The target was dUTPase.

Target sequence: MDLSKLFEMQRELDERIVREKGLDGQNLLPNKVLALQVELAELANEWQGFKHWKTNRQPKEGMLEEYVDCLHFILSIGLSGNIGTIEWEQIEPYKAKSTIQQFIGLFEYTSRLLEDITVYVDIWSSFIGLGEMLEFTWDEVEAAYMRKNAVNHHRQESGY

Starting minibinder sequence: SRRKLVKRIANNIGLNEALLPEFLKEGREAEARVKELEAMGDDADEKEYQRTYAKMIQFYEWAGRSKDKLVRDKAELKEEKALLALEDNQ

Here is the predicted structure of the unmutated complex.
């Protein structure tokens, strides 16, 4: 897993957004944390396993896209702390006893991040573990990230 | 398993040890700019001063939290390694 490349691609997009929206000097970390929590909720909605009231609880087609949206904000959060220069190839995945507990744990870590930056490492361990529990390969995650990053650049060019 | 826990704690220590000097570097760079702006007096950009001062405080706080976390994690690792060694001798 080569996170250095993904951090660099994310840096280019983030810097473009800051420049083009006139956000230089603003502390966007709270915005990114909330955005990550929104995308985690959207991922859980695509996964559907917590919806005990439904007969069909099979994952929807949008699950990989929502996982990549989470990845986008996790990378962006790290760039707020200049963390993208660190070698990340040795992340030890963490897996709770259930996928529900994995999601709840990620909400807990992300809620603590603004007061305790050191949980960022735990967010990565739990996020990689979640991807394995959802049966994603890193190759398909990376490919989907590359496609989404290109789309995000095109949206900035259109000015919307 | 305790072996996986030991591996995860050690991995987290290594990553946080890499973070600490980066936070200190950012803090020191921001501090140097704060001092330059203070020397300018009324010529200093007040918005830049406030932002740079906040950045300095944030990175020094993050460095402090990383340092405290490393102390706790290293103590936990020592304890968990000792327990793992007892299990391996069973």
């Amino acid at each position: 897993m080569d996170l250095s490349k993904l951090f660099e691609m994310q840096r280019e997009l983030d810097e473009r957004i800051v420049r083009e929206k006139g956000l230089d000097g603003q502390n966007l970390l709270p915005n990114k944390v909330l955005a990550l929590q929104v995308e985690l909720a959207e991922l859980a909605n695509e996964w559907q396993g917590f919806k005990h009231w439904k007969t069909n609880r099979q994952p929807k087609e949008g699950m990989l896209e929502e996982y990549v949206d989470c990845l986008h904000f996790i990378l962006s959060i790290g760039l707020s702390g200049n963390i993208g220069t660190i070698e990340w190839e040795q992340i030890e995945p963490y897996k709770a006893k259930s996928t529900i507990q994995q999601f709840i744990g990620l909400f807990e870590y992300t809620s603590r991040l603004l007061e305790d930056i050191t949980v960022y490492v735990d967010i990565w361990s739990s996020f990689i573990g979640l991807g394995e529990m959802l049966e994603f390969t890193w190759d398909e995650v990376e490919a989907a990230y590359m496609r989404k990053n290109a789309v995000n650049h095109h949206r900035q060019e259109s000015g919307y | 398993s305790r072996r996986k826990l030991v591996k995860r704690i050690a991995n987290n220590i290594g990553l946080n040890e890499a973070l600490l000097p980066e936070f200190l570097k950012e803090g020191r760079e921001a501090e140097a700019r704060v001092k330059e702006l203070e020397a300018m007096g009324d010529d200093a950009d007040e918005k830049e001063y406030q932002r740079t001062y906040a950045k300095m405080i944030q990175f020094y706080e993050w460095a402090g939290r990383s340092k405290d976390k490393l102390v706790r994690d290293k103590a936990e690792l020592k304890e968990e390694k000792a327990l793992l060694a007892l299990e391996d001798n069973q």

Every structure and binding outcome described here was computed rather than measured.

## Variant 1: L19F and R51Q

Together, L19F and R51Q were predicted to strengthen binding over the starting design, and this variant became the incumbent. On binder helix 1, L19 had rested against target I83 and I86. F19 kept both and also reached target W88, Y120 and V121. On helix 2, Q51 lay against target G25 just as R51 had, while elsewhere binder N11 lost contact with target I91. The aromatic ring probably filled the hydrophobic patch more completely, but this variant alone could not separate the two substitutions.

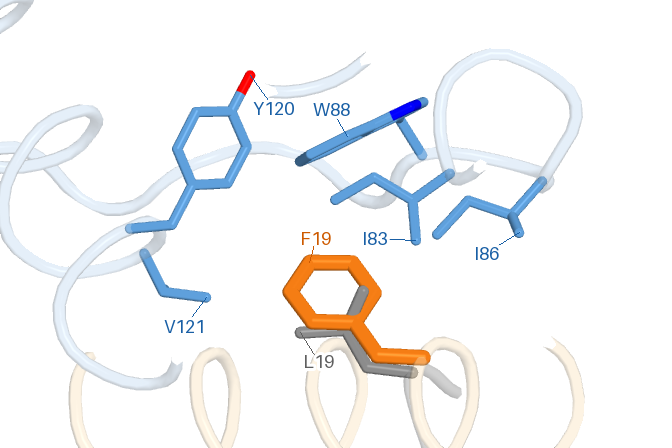
L19F beside target I83, I86, W88, Y120 and V121, with the old side chain in gray, the new one in orange and target residues in blue. Each close-up shows one of several predicted models, with close polar atoms joined by dashes; the text counts only contacts that most of the models share.

## Variant 2: Q51Y

Q51Y scored about level with the incumbent and was not kept. The tyrosine retained the contact with target G25 and extended to Q26, while binder N11 lost its hydrogen bond to the backbone of target Q90. Covering more of this polar target loop apparently offered little.

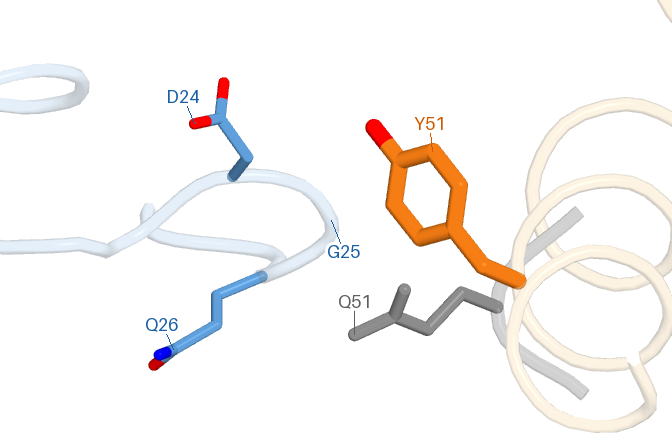
Q51Y next to target D24, G25 and Q26.

## Variant 3: S66Y

S66Y, on helix 2, was predicted to weaken binding greatly, and the incumbent stood. The serine had only grazed target T118. The variant could not be placed reliably on the target, so the tyrosine's contacts were unknown. One plausible reading is that a bulky ring did not fit where the helix ran close to the target.

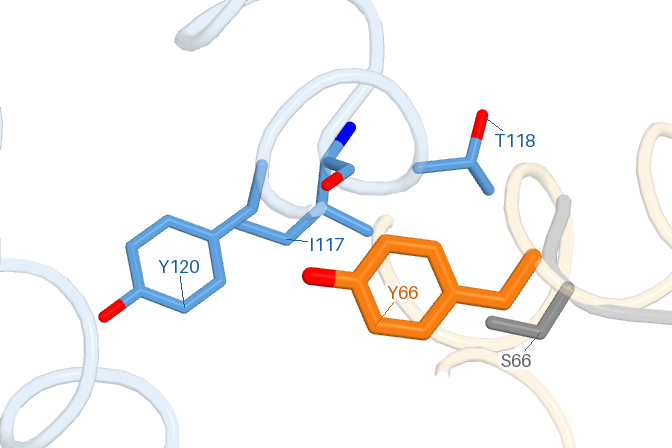
S66Y laid onto the earlier design's pose, with target I117, T118 and Y120.

## Variant 4: R65Q

R65Q made a better predicted binder and was carried forward. From helix 2, R65 had formed a hydrogen bond to the backbone of target E115. Q65 preserved it and also bonded to the backbone of target I117. A glutamine amide can both donate and accept hydrogen bonds, whereas the arginine side chain only donates, which may have made glutamine the closer match for this exposed stretch of main chain.

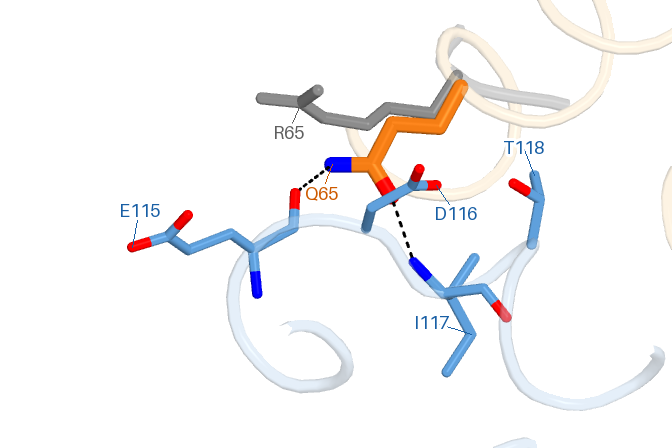
R65Q alongside target E115, D116, I117 and T118.

## Variant 5: N12W

Predicted binding was essentially unchanged by N12W, so the asparagine stayed. On helix 1, N12 had touched target V121. The tryptophan lay against both V121 and D122 and made a hydrogen bond to target S125. There was evidently room for a large side chain, but the added contacts brought no clear benefit.

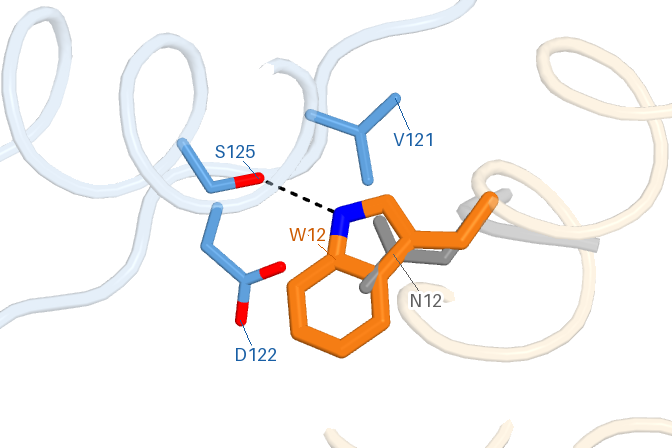
N12W with target V121, D122 and S125.

## Variant 6: F23S

The F23S variant was expected to be a much weaker binder and was dropped. F23, on helix 1, had nestled against target G81, I83 and I117, whereas the serine made no lasting contact with the target. A small polar side chain probably left this nonpolar surface uncovered, giving up the burial that the ring had provided.

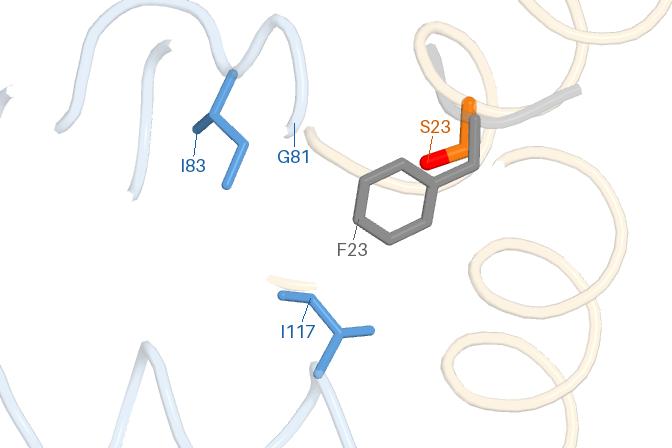
F23S facing target G81, I83 and I117.

## Variant 7: K7R

K7R scored neither clearly above nor below the incumbent, which kept its lysine. At this helix 1 position, both side chains leaned on target E92 and formed a salt bridge with it. Either positively charged group seemed able to pair with the glutamate.

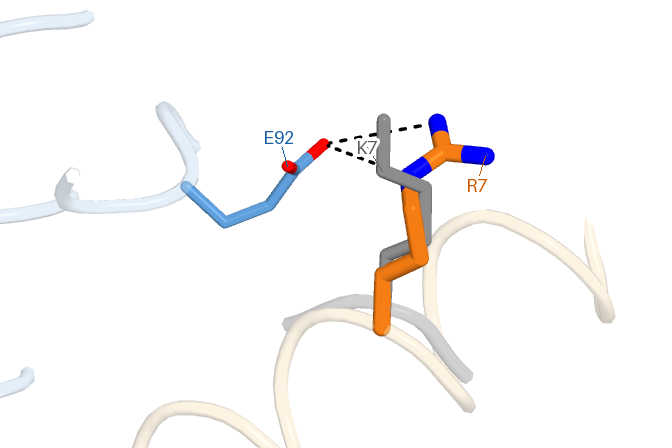
K7R opposite target E92.

## Variant 8: F23V

F23V was predicted to diminish binding sharply, and F23 was retained. The valine merely brushed target G81 and did not reach I83 or I117. Nearby contacts shifted too: binder F19 gained target I117 but lost I86 and Y120, and binder Q65 gained target D116. Taken with the serine result, this suggested that hydrophobic character alone was insufficient at position 23, and that the reach and broad face of the ring mattered.

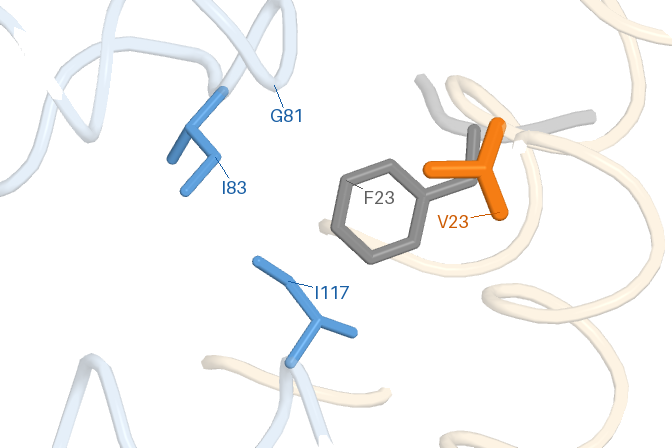
F23V beside target G81, I83 and I117.

## Variant 9: N11L

N11L gave a poorer predicted binder and was not adopted. N11, on helix 1, had rested on target E92 and hydrogen-bonded to the backbone of target Q90 and E92. The leucine instead contacted target V121, with the binder sitting in a different pose. Its side chain cannot form hydrogen bonds, so the substitution may have removed a polar contact that helped align the helix with this target loop.

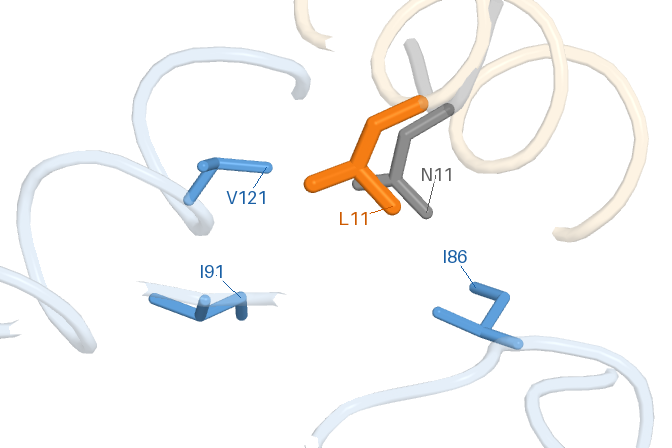
N11L with the old binder laid onto the new pose, showing target I86, I91 and V121.

## Variant 10: K69R

K69R was predicted to boost binding and became part of the incumbent. On helix 2, K69 had simply lain against target T118. R69 kept that contact, hydrogen-bonded to both the side chain and backbone of T118, and formed a salt bridge with target D122. Binder N11 meanwhile stopped resting on target E92. The broad guanidinium group can engage several acceptors at once, which likely explains why it outperformed a lysine of the same charge.

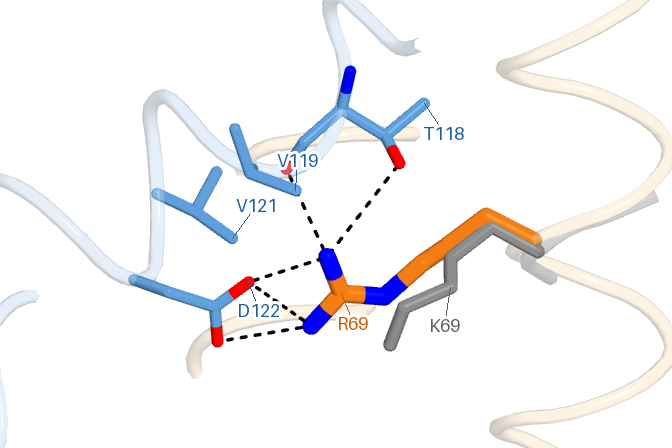
K69R near target T118, V119, V121 and D122.

## Variant 11: Q51R

Restoring the starting residue with Q51R made no appreciable difference to predicted binding, and Q51 remained. The glutamine had sat against target G25, while the arginine only skimmed D24, G25 and Q26. Because undoing R51Q cost so little, L19F was probably responsible for the gain in variant 1, although the surrounding sequence had changed since then.

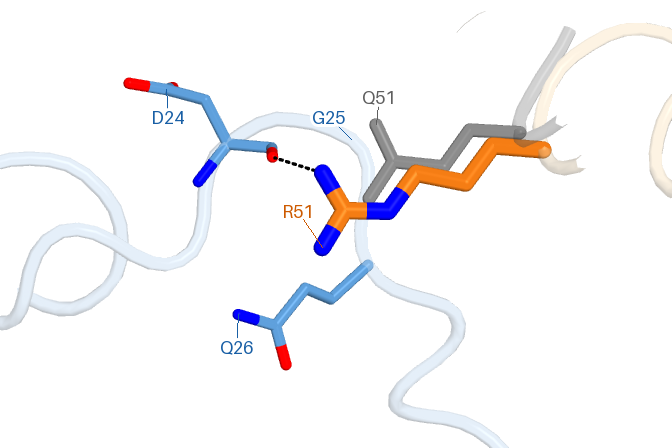
Q51R by target D24, G25 and Q26.

## Variant 12: E22R

The E22R variant scored on a par with the incumbent and was set aside. E22, on helix 1, had made a hydrogen bond to target N82. The arginine bonded to target T85 instead and lay along T85 and I86. The tolerance of a charge reversal suggested that a long polar side chain of either sign could find a partner here.

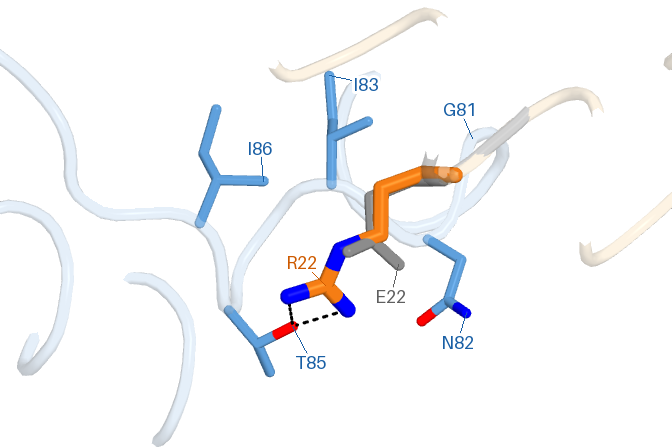
E22R with target G81, N82, I83, T85 and I86.

## Variant 13: Q51W

Q51W was expected to bind about as well as the incumbent, which was left unchanged. Despite its size, the tryptophan contacted only target G25, as the glutamine had. With glutamine, tyrosine, arginine and tryptophan all faring alike, position 51 appeared to be peripheral to the interface.

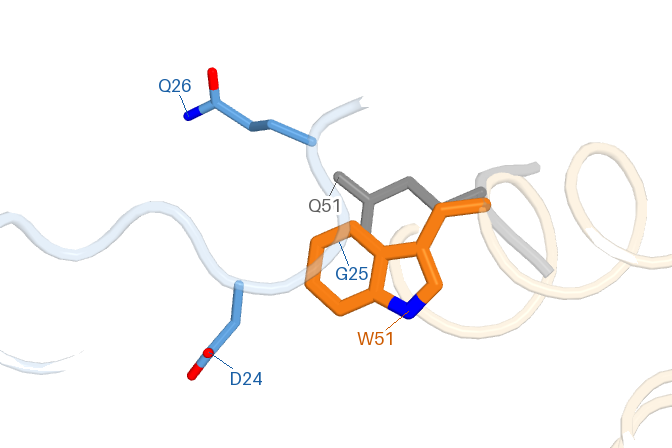
Q51W adjacent to target D24, G25 and Q26.

## Variant 14: E22F

E22F scored below the incumbent and was discarded. The glutamate's hydrogen bond to target N82 gave way to a glancing contact with the same residue. Unlike arginine, phenylalanine found no substitute partner, and it may have left a nonpolar ring exposed at a site better suited to polar groups. The contacts did not establish that the lost bond itself was to blame.

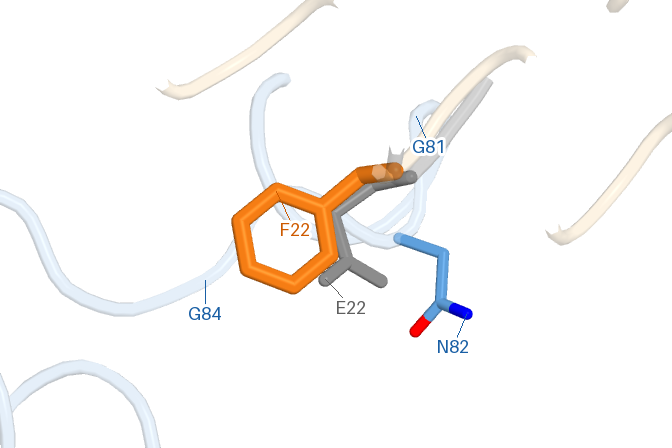
E22F near target G81, N82 and G84.

## Variant 15: N11H

N11H left predicted binding about where it was and was not carried forward. In the incumbent's model at this stage, N11 rested against target Q90. The histidine touched target E89 and I91 instead, and binder E22 lost its hydrogen bond to target N82. Histidine's polarity may explain why it was tolerated where leucine was not, although it made no modelled hydrogen bond to the target.

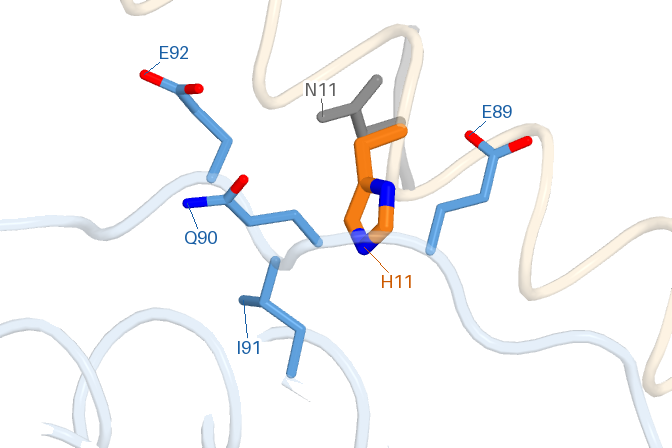
N11H along target E89, Q90, I91 and E92.

## Variant 16: N16L

N16L was predicted to strengthen binding, and the variant replaced the incumbent. On helix 1, N16 had scarcely reached target T118 and V121, whereas L16 settled against both. Binder N11 also gained hydrogen bonds to target E89 and the E92 backbone, and again rested on E92. Binder E22 lost its bond to target N82, and binder R69 its bond to the side chain of target T118. Leucine probably suited the methyl groups of T118 and V121 better than a polar amide did, though the changes around N11 may have contributed.

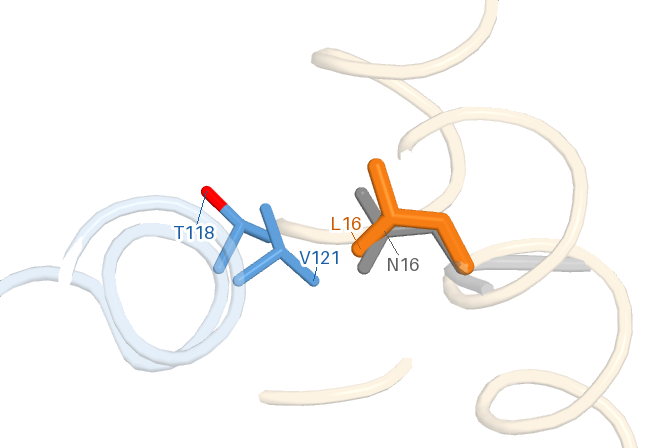
N16L against target T118 and V121.

## The overall best design

Variant 16 was the best design, combining N16L, L19F, R51Q, R65Q and K69R. It was a far better predicted binder than the starting design, and its interface was modelled with confidence.

Final sequence: SRRKLVKRIANNIGLLEAFLPEFLKEGREAEARVKELEAMGDDADEKEYQQTYAKMIQFYEWAGQSKDRLVRDKAELKEEKALLALEDNQ

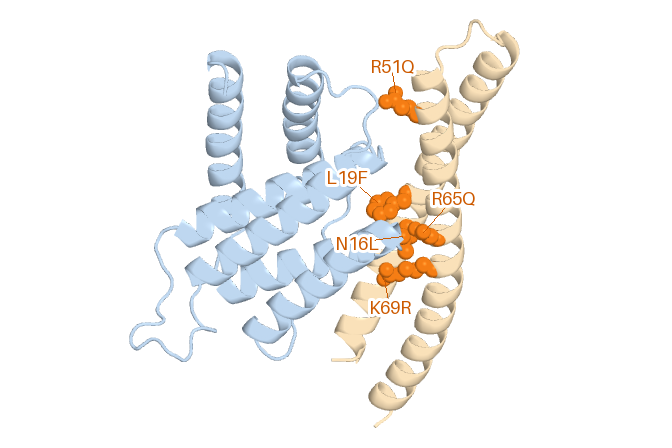
The whole final complex, with the target in pale blue, the binder in pale orange and the side chains that differ from the start as orange spheres.

## What this target wants from a binder

The predictions favored a hydrophobic center on binder helix 1. Phenylalanine at 19 spanned target I83, I86, W88, Y120 and V121, phenylalanine at 23 covered target G81, I83 and I117, and leucine at 16 met target T118 and V121. Binder L15, A18, F59 and W62 extended this nonpolar face, but were never varied.

Around that center, the models preferred polar side chains able to engage the target's backbone and acidic groups. On helix 2, these were glutamine at 65, for the backbone of target E115 and I117, and arginine at 69, for target T118 and D122. On helix 1, asparagine or histidine served at 11, and lysine or arginine at 7 paired with target E92.

The predictions argued against shrinking F23, putting a bulky ring at 66, or placing nonpolar residues such as leucine at 11 and phenylalanine at 22. Larger side chains at 12 and 51 were tolerated but brought no predicted gain, even when they touched more of the target.